# Editing a nanobody against a DUF4160 domain-containing protein

The starting design is a 126-residue nanobody (VHH) modelled against a DUF4160 domain-containing protein. All structures and binding outcomes here are computed predictions, not measurements.

Target sequence: MPEISRFYGIVIKMFFKPKEHEPSHIHALYGEYVGIFDLQSMEMTEGDLPKKAQELIKEWLYKNQEELLKMWETQKLRKLPPL

Starting nanobody: EVQLVESGGGVVQPGGSLRLSCAASGFTISIYAMYWYRQAAGIERELIASISFRGIILYVKSVKGRFTISRDNSENTMYLQMNSLRAEDTGLYYCAKRPFSRRGGRYILEEGKFYWGQGTLVTVSS

The predicted pose of the binder on its target:
């Protein structure tokens, strides 16, 4: 799963070659915590990331949503600027 | 053992309504995201609605305003109320869950694919 960005100890990854039936999402890792963020709502749908980490990730998602959705659709993944 | 069992499908005329159920066992639905998908003949499964563990709901455009996802945590069951049904809503309806688990108070993303039920058939015809 390629790393898309990294900031404040948070690692953002996108599922490489996801199945068509999976909703668009990213994985966020912070130490031993993990969360799944939906790209449409930009909310954590599952996981246990601390609240502050969720807020930083949402800020980054807000800035990058359009490109992330394009990357999901095209499967042409690339690194994006950190928060 | 994680199991998902869909029910409530049937034959209905256009404009009609159906309520689908997704009975879950082997896990507690209130702490996971849950998904509704459908599959028409010859087409890939498509996501139609989701509910996050915190109750945030998403619908795809084609069903928004007509379908309502909900859950009853005391019955460990998710529902899909389908109103104003159209011929293009015909298909096999599945509920689904990510391969997340909870061990030692922590969420663990297991390797593998979504868990799926067997599906319930919805036919909208005149």
């Amino acid at each position: 799963m390629p790393e898309i960005s990294r900031f404040y100890g948070i690692v953002i990854k996108m599922f490489f070659k996801p199945k068509e039936h999976e909703p668009s999402h990213i994985h966020a890792l912070y130490g031993e915590y993990v969360g799944i963020f939906d790209l449409q709502s930009m909310e954590m749908t599952e996981g246990d990331l601390p609240k502050k980490a969720q807020e930083l990730i949402k800020e980054w998602l807000y800035k990058n949503q359009e490109e992330l959705l394009k990357m999901w659709e095209t499967q042409k993944l690339r690194k994006l600027p950190p928060l | 053992e994680v199991q998902l069992v869909e029910s409530g499908g049937g034959v209905v005329q256009p404009g009609g309504s159906l309520r689908l159920s997704c009975a879950a066992s082997g896990f507690t639905i209130s702490i996971y995201a849950m998904y509704w998908y459908r599959q028409a003949a010859g087409i890939e499964r498509e996501l139609i609605a989701s509910i996050s563990f915190r109750g945030i709901i998403l619908y795809v455009k084609s069903v928004k305003g007509r379908f309502t996802i909900s859950r009853d945590n005391s019955e460990n069951t998710m529902y899909l109320q389908m109103n104003s049904l159209r011929a293009e809503d015909t298909g096999l309806y599945y509920c689904a869950k990510r391969p997340f688990s909870r061990r030692g108070g922590r969420y663990i993303l297991e390797e593998g694919k979504f868990y799926w039920g067997q599906g319930t058939l919805v036919t909208v015809s005149s």

Numbering runs sequentially along each chain rather than following an antibody scheme.

All three binding loops meet the target's T45 to D48 stretch. Binder A33 in CDR1, F53 in CDR2 and Y107 in CDR3 make backbone hydrogen bonds to target E46, T45 and D48, respectively. CDR3 also places R98 and F100 against target I36 and E46. On a target loop, P23 rests against binder Y35 and L47, and the H21 backbone hydrogen-bonds with binder Y37.

Each mutant is made from the best design so far, the incumbent, and compared with it.

## Mutant 1: S52R+R106S

Binder S52, in CDR2, rests on target T45. R106, in CDR3, hydrogen-bonds to the backbone of target E32 and forms a salt bridge with target D48.

With S52R+R106S, the binder is predicted to bind far less avidly, and the starting design stays. No reliable pose emerges, and the effects of the two edits cannot be separated.

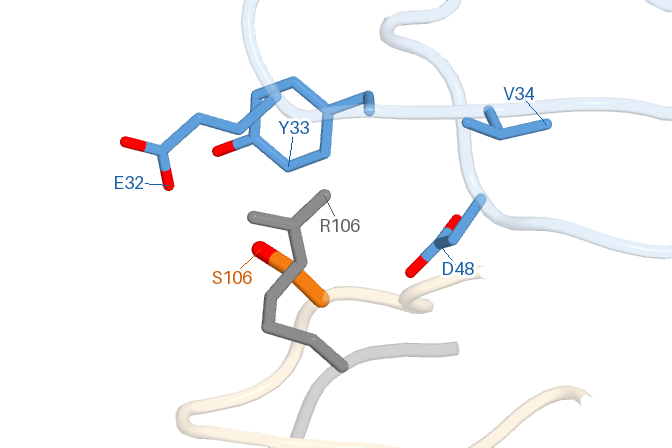
R106S near target E32, Y33, V34 and D48, with the old side chain gray, the new one orange and target residues blue. Here and below, any dashes link polar atoms that lie close in one sampled model; only those that persist from model to model count as bonds in the text.

## Mutant 2: R54K+L109I

Both binder positions are peripheral: R54 in CDR2 grazes target Q54, and L109 in CDR3 just reaches target H27.

R54K+L109I makes predicted binding stronger, and both edits are carried forward. K54 has no lasting contact, while I109 settles against target H27 and V34. Isoleucine branches closer to the backbone than leucine and may fit this patch better, though neither edit can be credited alone.

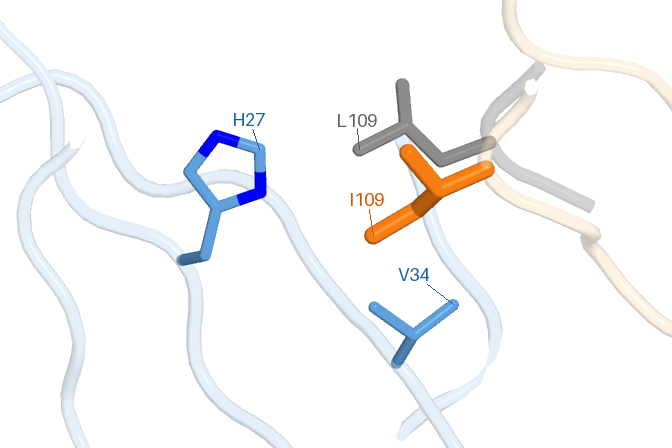
L109I beside target H27 and V34.

## Mutant 3: R98N+Y107F

In the incumbent's CDR3, R98 forms salt bridges with target E22 and E46, hydrogen-bonds to target H25 and touches target I36. Binder Y107 lies over target G47 and D48.

The R98N+Y107F change greatly decreases computed affinity and is dropped. The binder cannot be placed with confidence. Asparagine lacks arginine's reach and charge, a plausible cause, but the missing tyrosine hydroxyl may also matter.

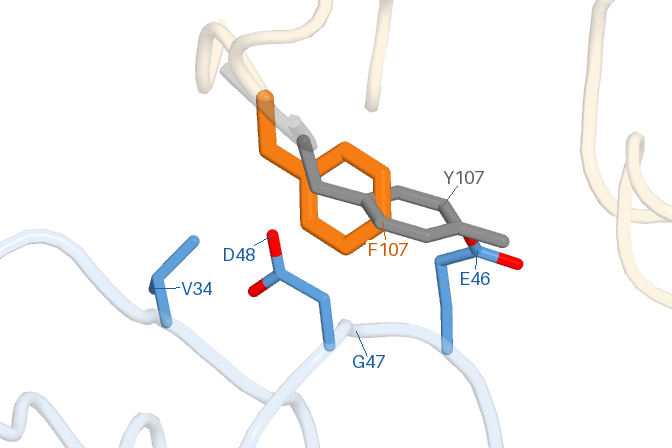
Y107F with target V34, E46, G47 and D48.

## Mutant 4: F53R

Binder F53 lies along target M44, T45 and E46, pairing its backbone with that of T45.

The F53R mutant's modelled grip is looser than before, so phenylalanine stays. The new pose is uncertain, but a flexible, charged chain is probably a poor substitute for a flat ring along this strand.

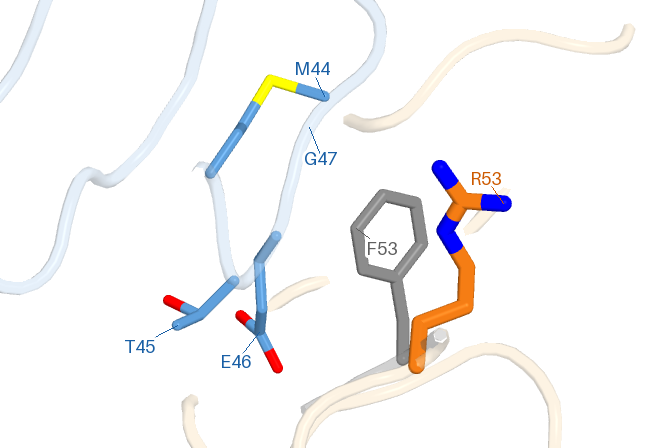
F53R alongside target M44 through G47.

## Mutant 5: F53T

The same CDR2 ring, spanning target M44 to E46, becomes a small threonine.

Following F53T, predicted binding is reduced, and the incumbent stands. T53 keeps the backbone bond to target T45 but packs only against target E46. Binder A33 also loses target T45, F100 loses target V34, and R106 loses its salt bridge to target E32. The backbone bond apparently works best with a broad side chain beside it.

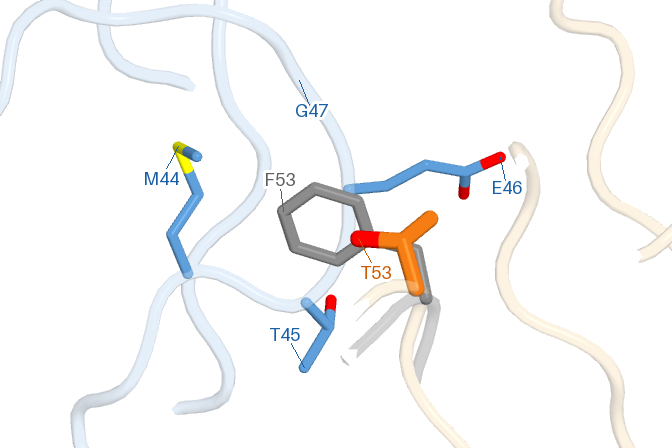
F53T with target M44, T45, E46 and G47.

## Mutant 6: F100R

Binder F100, in CDR3, covers target V34, I36, E46 and G47.

Set against the incumbent, F100R shows inferior computed binding and is discarded. R100 finds no stable partner, even with target E46 in this patch. The pose shifts, breaking the bond from binder A33 to target E46 and the bridge from binder R106 to target E32. A long, charged chain seems ill suited to this partly nonpolar surface.

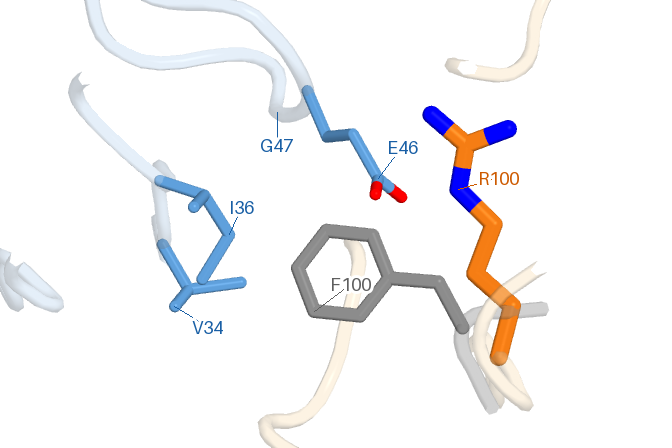
F100R near target V34, I36, E46 and G47.

## Mutant 7: Y107K

Binder Y107 rests on target G47 and D48, with a backbone hydrogen bond to the latter.

With Y107K, the binder is expected to bind less avidly, so tyrosine remains. No dependable pose is available. Lysine could in principle pair with target D48, but glycine leaves the backbone exposed, and a ring probably covers it better.

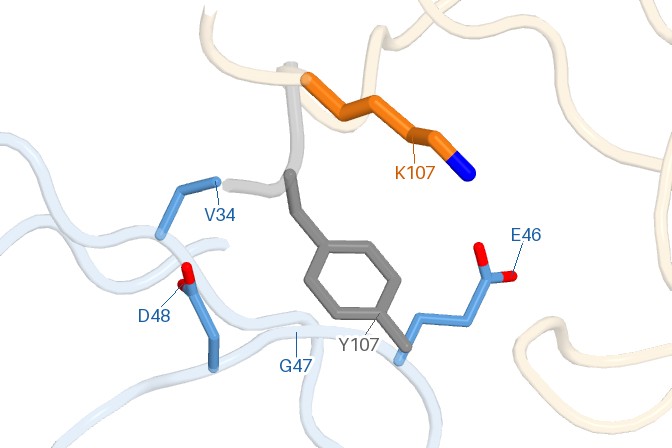
Y107K beside target V34, E46, G47 and D48.

## Mutant 8: F100I

Isoleucine replaces the CDR3 ring that contacts target V34, I36, E46 and G47.

The F100I change greatly increases predicted affinity and joins the incumbent. I100 touches only target E46, while binder I109 gains target I36. Framework E44 also approaches the like-charged target E20. A compact nonpolar residue may let CDR3 settle better, although the contacts do not explain so large a gain.

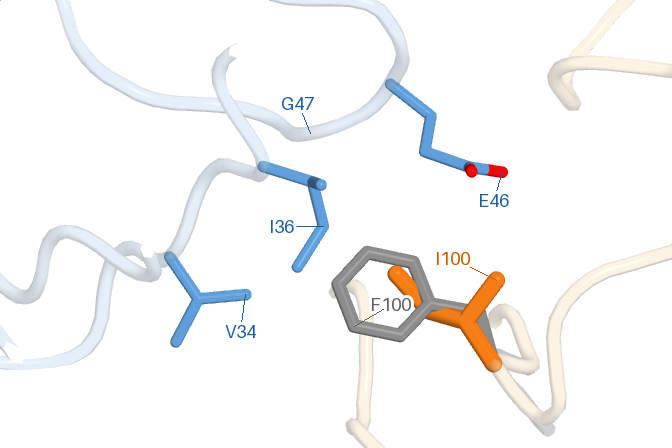
F100I among target V34, I36, E46 and G47.

## Mutant 9: S52R

Binder S52, which touches target T45, now becomes arginine with no accompanying edit.

The S52R mutant's predicted grip is far looser, and the edit is dropped. R52 keeps target T45 and hydrogen-bonds to target S41, and other contacts rearrange: binder A33 trades its packing against target T45 for E46, binder E44 gains target H21, and binder I56 loses target E43. Accommodating arginine may disturb the neighbors more than new hydrogen bonds repay.

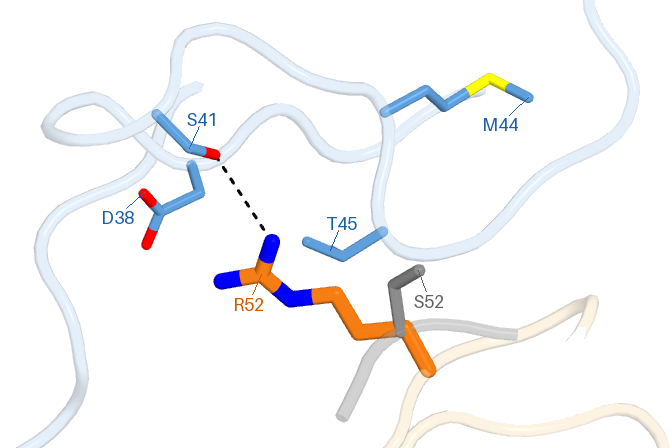
S52R with target D38, S41, M44 and T45.

## Mutant 10: R98I

Binder R98 pairs its charge with target E22 and E46, hydrogen-bonds to target H25 and leans on target I36.

Following R98I, modelled binding is sharply reduced, so arginine is retained. The mutant has no trustworthy pose. Isoleucine offers nonpolar surface but can make neither the salt bridges nor the side-chain hydrogen bond, which likely accounts for the loss.

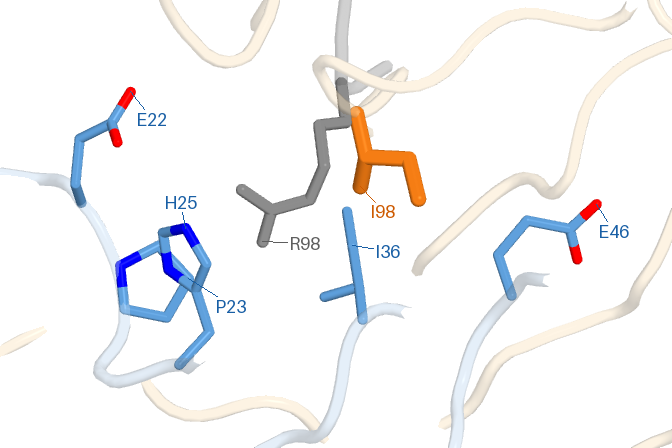
R98I near target E22, P23, H25, I36 and E46.

## Mutant 11: F53Y+R106P

Binder F53 lines target M44 to E46, while R106 touches target E32 and forms a salt bridge with it.

Set against the incumbent, F53Y+R106P is about the same in predicted binding, and neither edit is kept. Y53 reproduces the phenylalanine contacts, and P106 still touches target E32 without the charge pair. Unless the edits offset each other, position 53 accepts either ring and this salt bridge is dispensable.

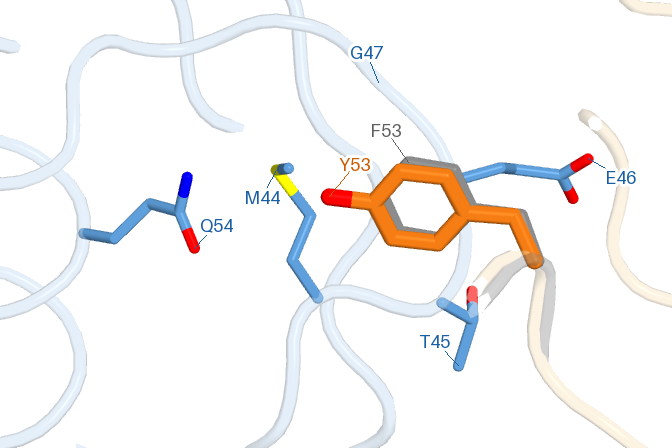
F53Y beside target M44 through G47 and Q54.

## Mutant 12: S52F

Binder S52, whose only partner is target T45, becomes a much larger aromatic residue.

With S52F, the binder is predicted to bind more avidly, and this mutant becomes the incumbent. F52 spreads across target D38, E43 and T45, although binder R98 gives up its bridge to target E46. The ring probably lies against the carbon portions of these polar side chains. Given the arginine result, shape seems to count for more here than opposite charge.

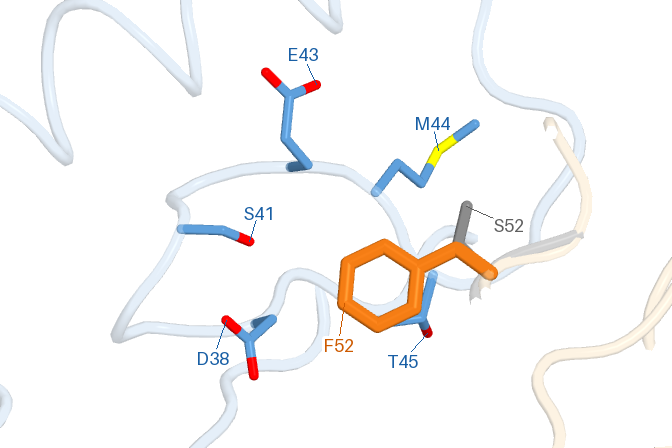
S52F with target D38, S41, E43, M44 and T45.

## Mutant 13: F53R+R98I

Binder F53 covers target M44 to E46. Binder R98 now bridges to target E22 and contacts target H25 and I36.

F53R+R98I makes computed binding far weaker, leaving the incumbent in place. The pose is unresolved. Each edit was unfavorable alone in an earlier design, and F52 evidently cannot make up for the pair.

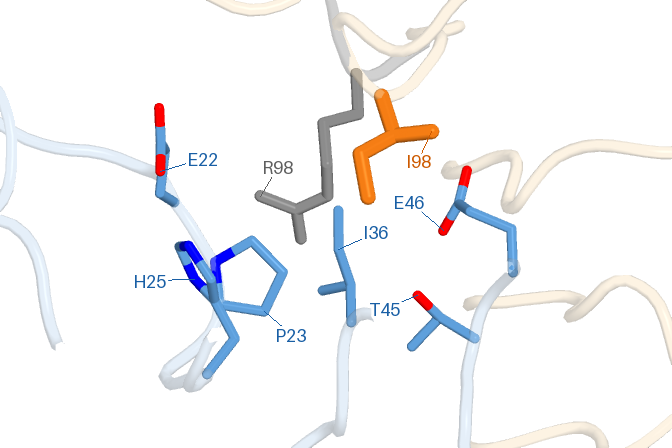
R98I, laid onto the earlier design's pose, near target E22, H25, I36 and E46.

## Mutant 14: F52N+R106E

Binder F52 spans target D38, E43 and T45, and binder R106 pairs with target E32.

The F52N+R106E change steeply decreases predicted affinity and is set aside. N52 touches target T45 and hydrogen-bonds to the target M44 backbone, but lacks the ring's wider coverage. E106 puts a negative charge close to target E32. Lost packing and repulsion could both contribute.

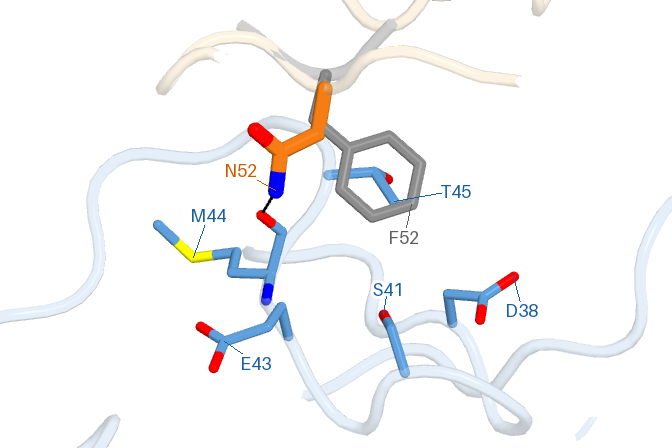
F52N among target D38, S41, E43, M44 and T45.

## Mutant 15: A33G

Binder A33, in CDR1, sits against target T45 and makes a backbone hydrogen bond to target E46.

The A33G mutant's modelled grip is far looser, so alanine stays. G33 keeps the bond but not the packing. Binder F52 loses target D38 and E43, and framework R45 stops packing against target H21. Binder R98 regains target E46 and W116 meets target E20, without compensating. The alanine methyl may seat the binder, and glycine may also make the loop more flexible.

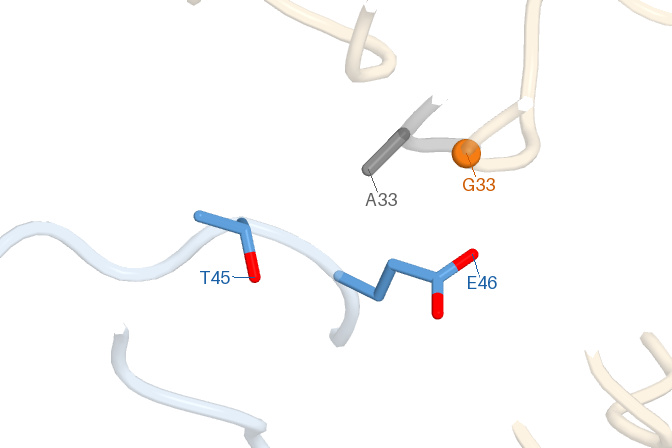
A33G beside target T45 and E46.

## Mutant 16: A33E

The same alanine, tucked against target T45 and E46, becomes a longer, acidic residue.

Following A33E, predicted binding is greatly reduced, and the edit is discarded. No convincing pose results. Glutamate probably crowds the site and repels target E46. Together with glycine, it suggests a space sized for a methyl group.

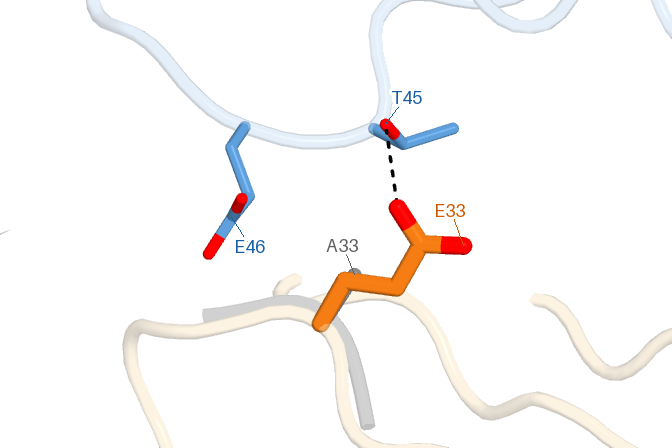
A33E next to target T45 and E46.

## Mutant 17: Y35T

Binder Y35, in CDR1, rests against target P23.

Set against the incumbent, Y35T is far inferior in computed binding and is not kept. Its placement is uncertain. Aromatic rings stack well on proline, and threonine is likely too short to supply that surface.

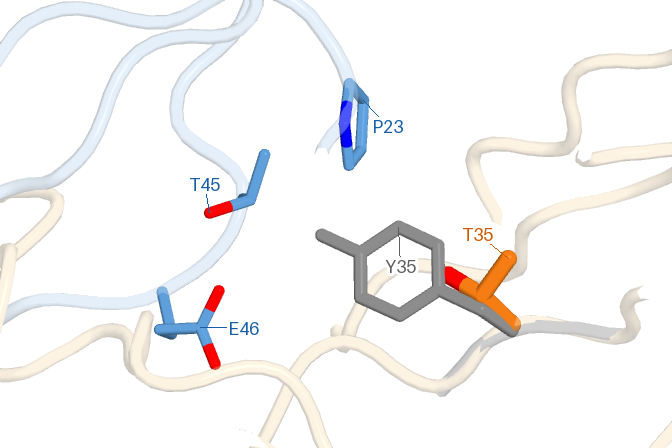
Y35T, laid onto the earlier design's pose, with target P23, T45 and E46.

## Mutant 18: R98L

Leucine replaces the CDR3 arginine that engages target E22, H25 and I36.

With R98L, the binder is expected to bind far less avidly, and the incumbent holds. There is no reliable pose to inspect. Leucine branches differently from isoleucine yet fares similarly, which points to the missing reach and charged tip.

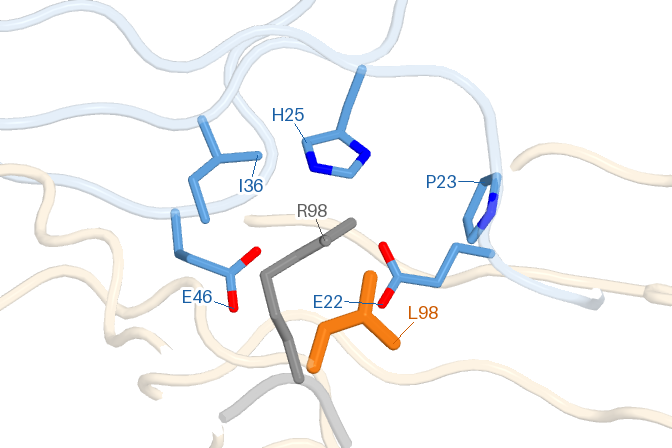
R98L, overlaid on the earlier design's pose, near target E22, H25, I36 and E46.

## Mutant 19: R98D

Binder R98, salt-bridged to target E22 and hydrogen-bonded to target H25, becomes aspartate.

R98D makes predicted binding far weaker, so arginine stays. The binder again cannot be confidently positioned. Aspartate is probably too short for these partners and would bring negative charge toward target E22 and E46.

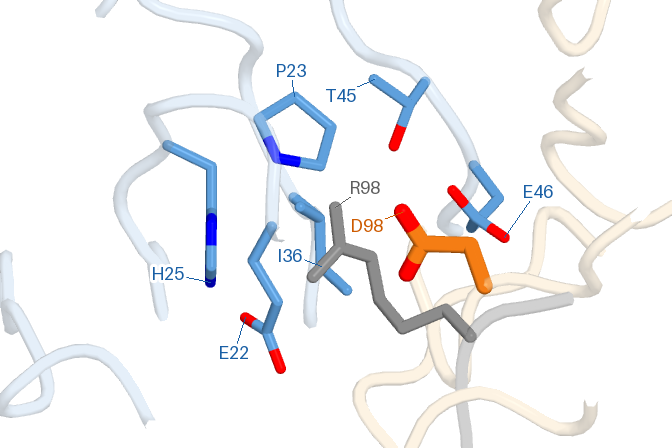
R98D, placed on the earlier design's pose, with target E22, H25, I36 and E46.

## The final design

The best design is mutant 12, carrying S52F+R54K+F100I+L109I. It is predicted to bind far better than the start, and its interface is modelled with confidence.

Final sequence: EVQLVESGGGVVQPGGSLRLSCAASGFTISIYAMYWYRQAAGIERELIASIFFKGIILYVKSVKGRFTISRDNSENTMYLQMNSLRAEDTGLYYCAKRPISRRGGRYIIEEGKFYWGQGTLVTVSS

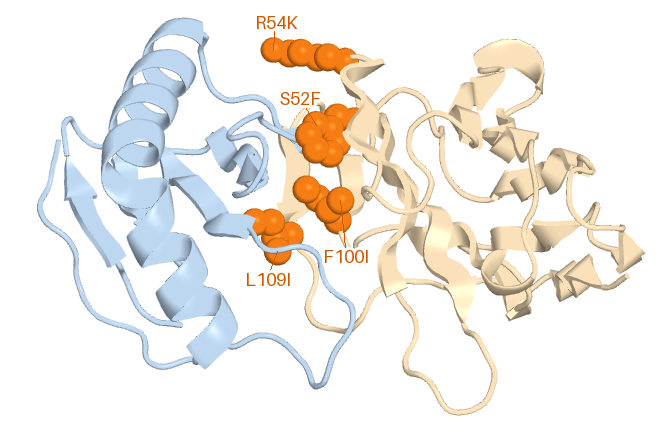
The whole final complex, with the target pale blue, the binder pale orange and side chains that differ from the start as orange spheres.

## What this target wants from a binder

The predictions favor backbone hydrogen bonds along target T45 to D48, surrounded by well-fitted side chains. On the binder, that means alanine at 33, phenylalanine at 52, an aromatic ring at 53 and tyrosine at 107. Position 100 does best with a compact, nonpolar isoleucine. Isoleucine at 109, against target H27, is favored in combination with lysine at 54.

Around target E22 to H25, the predictions favor tyrosine at binder position 35 against the proline, and arginine at 98 for its reach, charge and hydrogen bonding. Position 106 appears more permissive, accepting proline alongside F53Y.

The edits to avoid are replacing binder R98, shrinking the rings at 35 or 53, and moving 33 to glycine or glutamate. Although the site is rich in acidic residues, adding positive charge at binder positions 52, 53, 100 or 107 lowers predicted binding. At those positions, the predictions favor an uncharged side chain that fits the surface.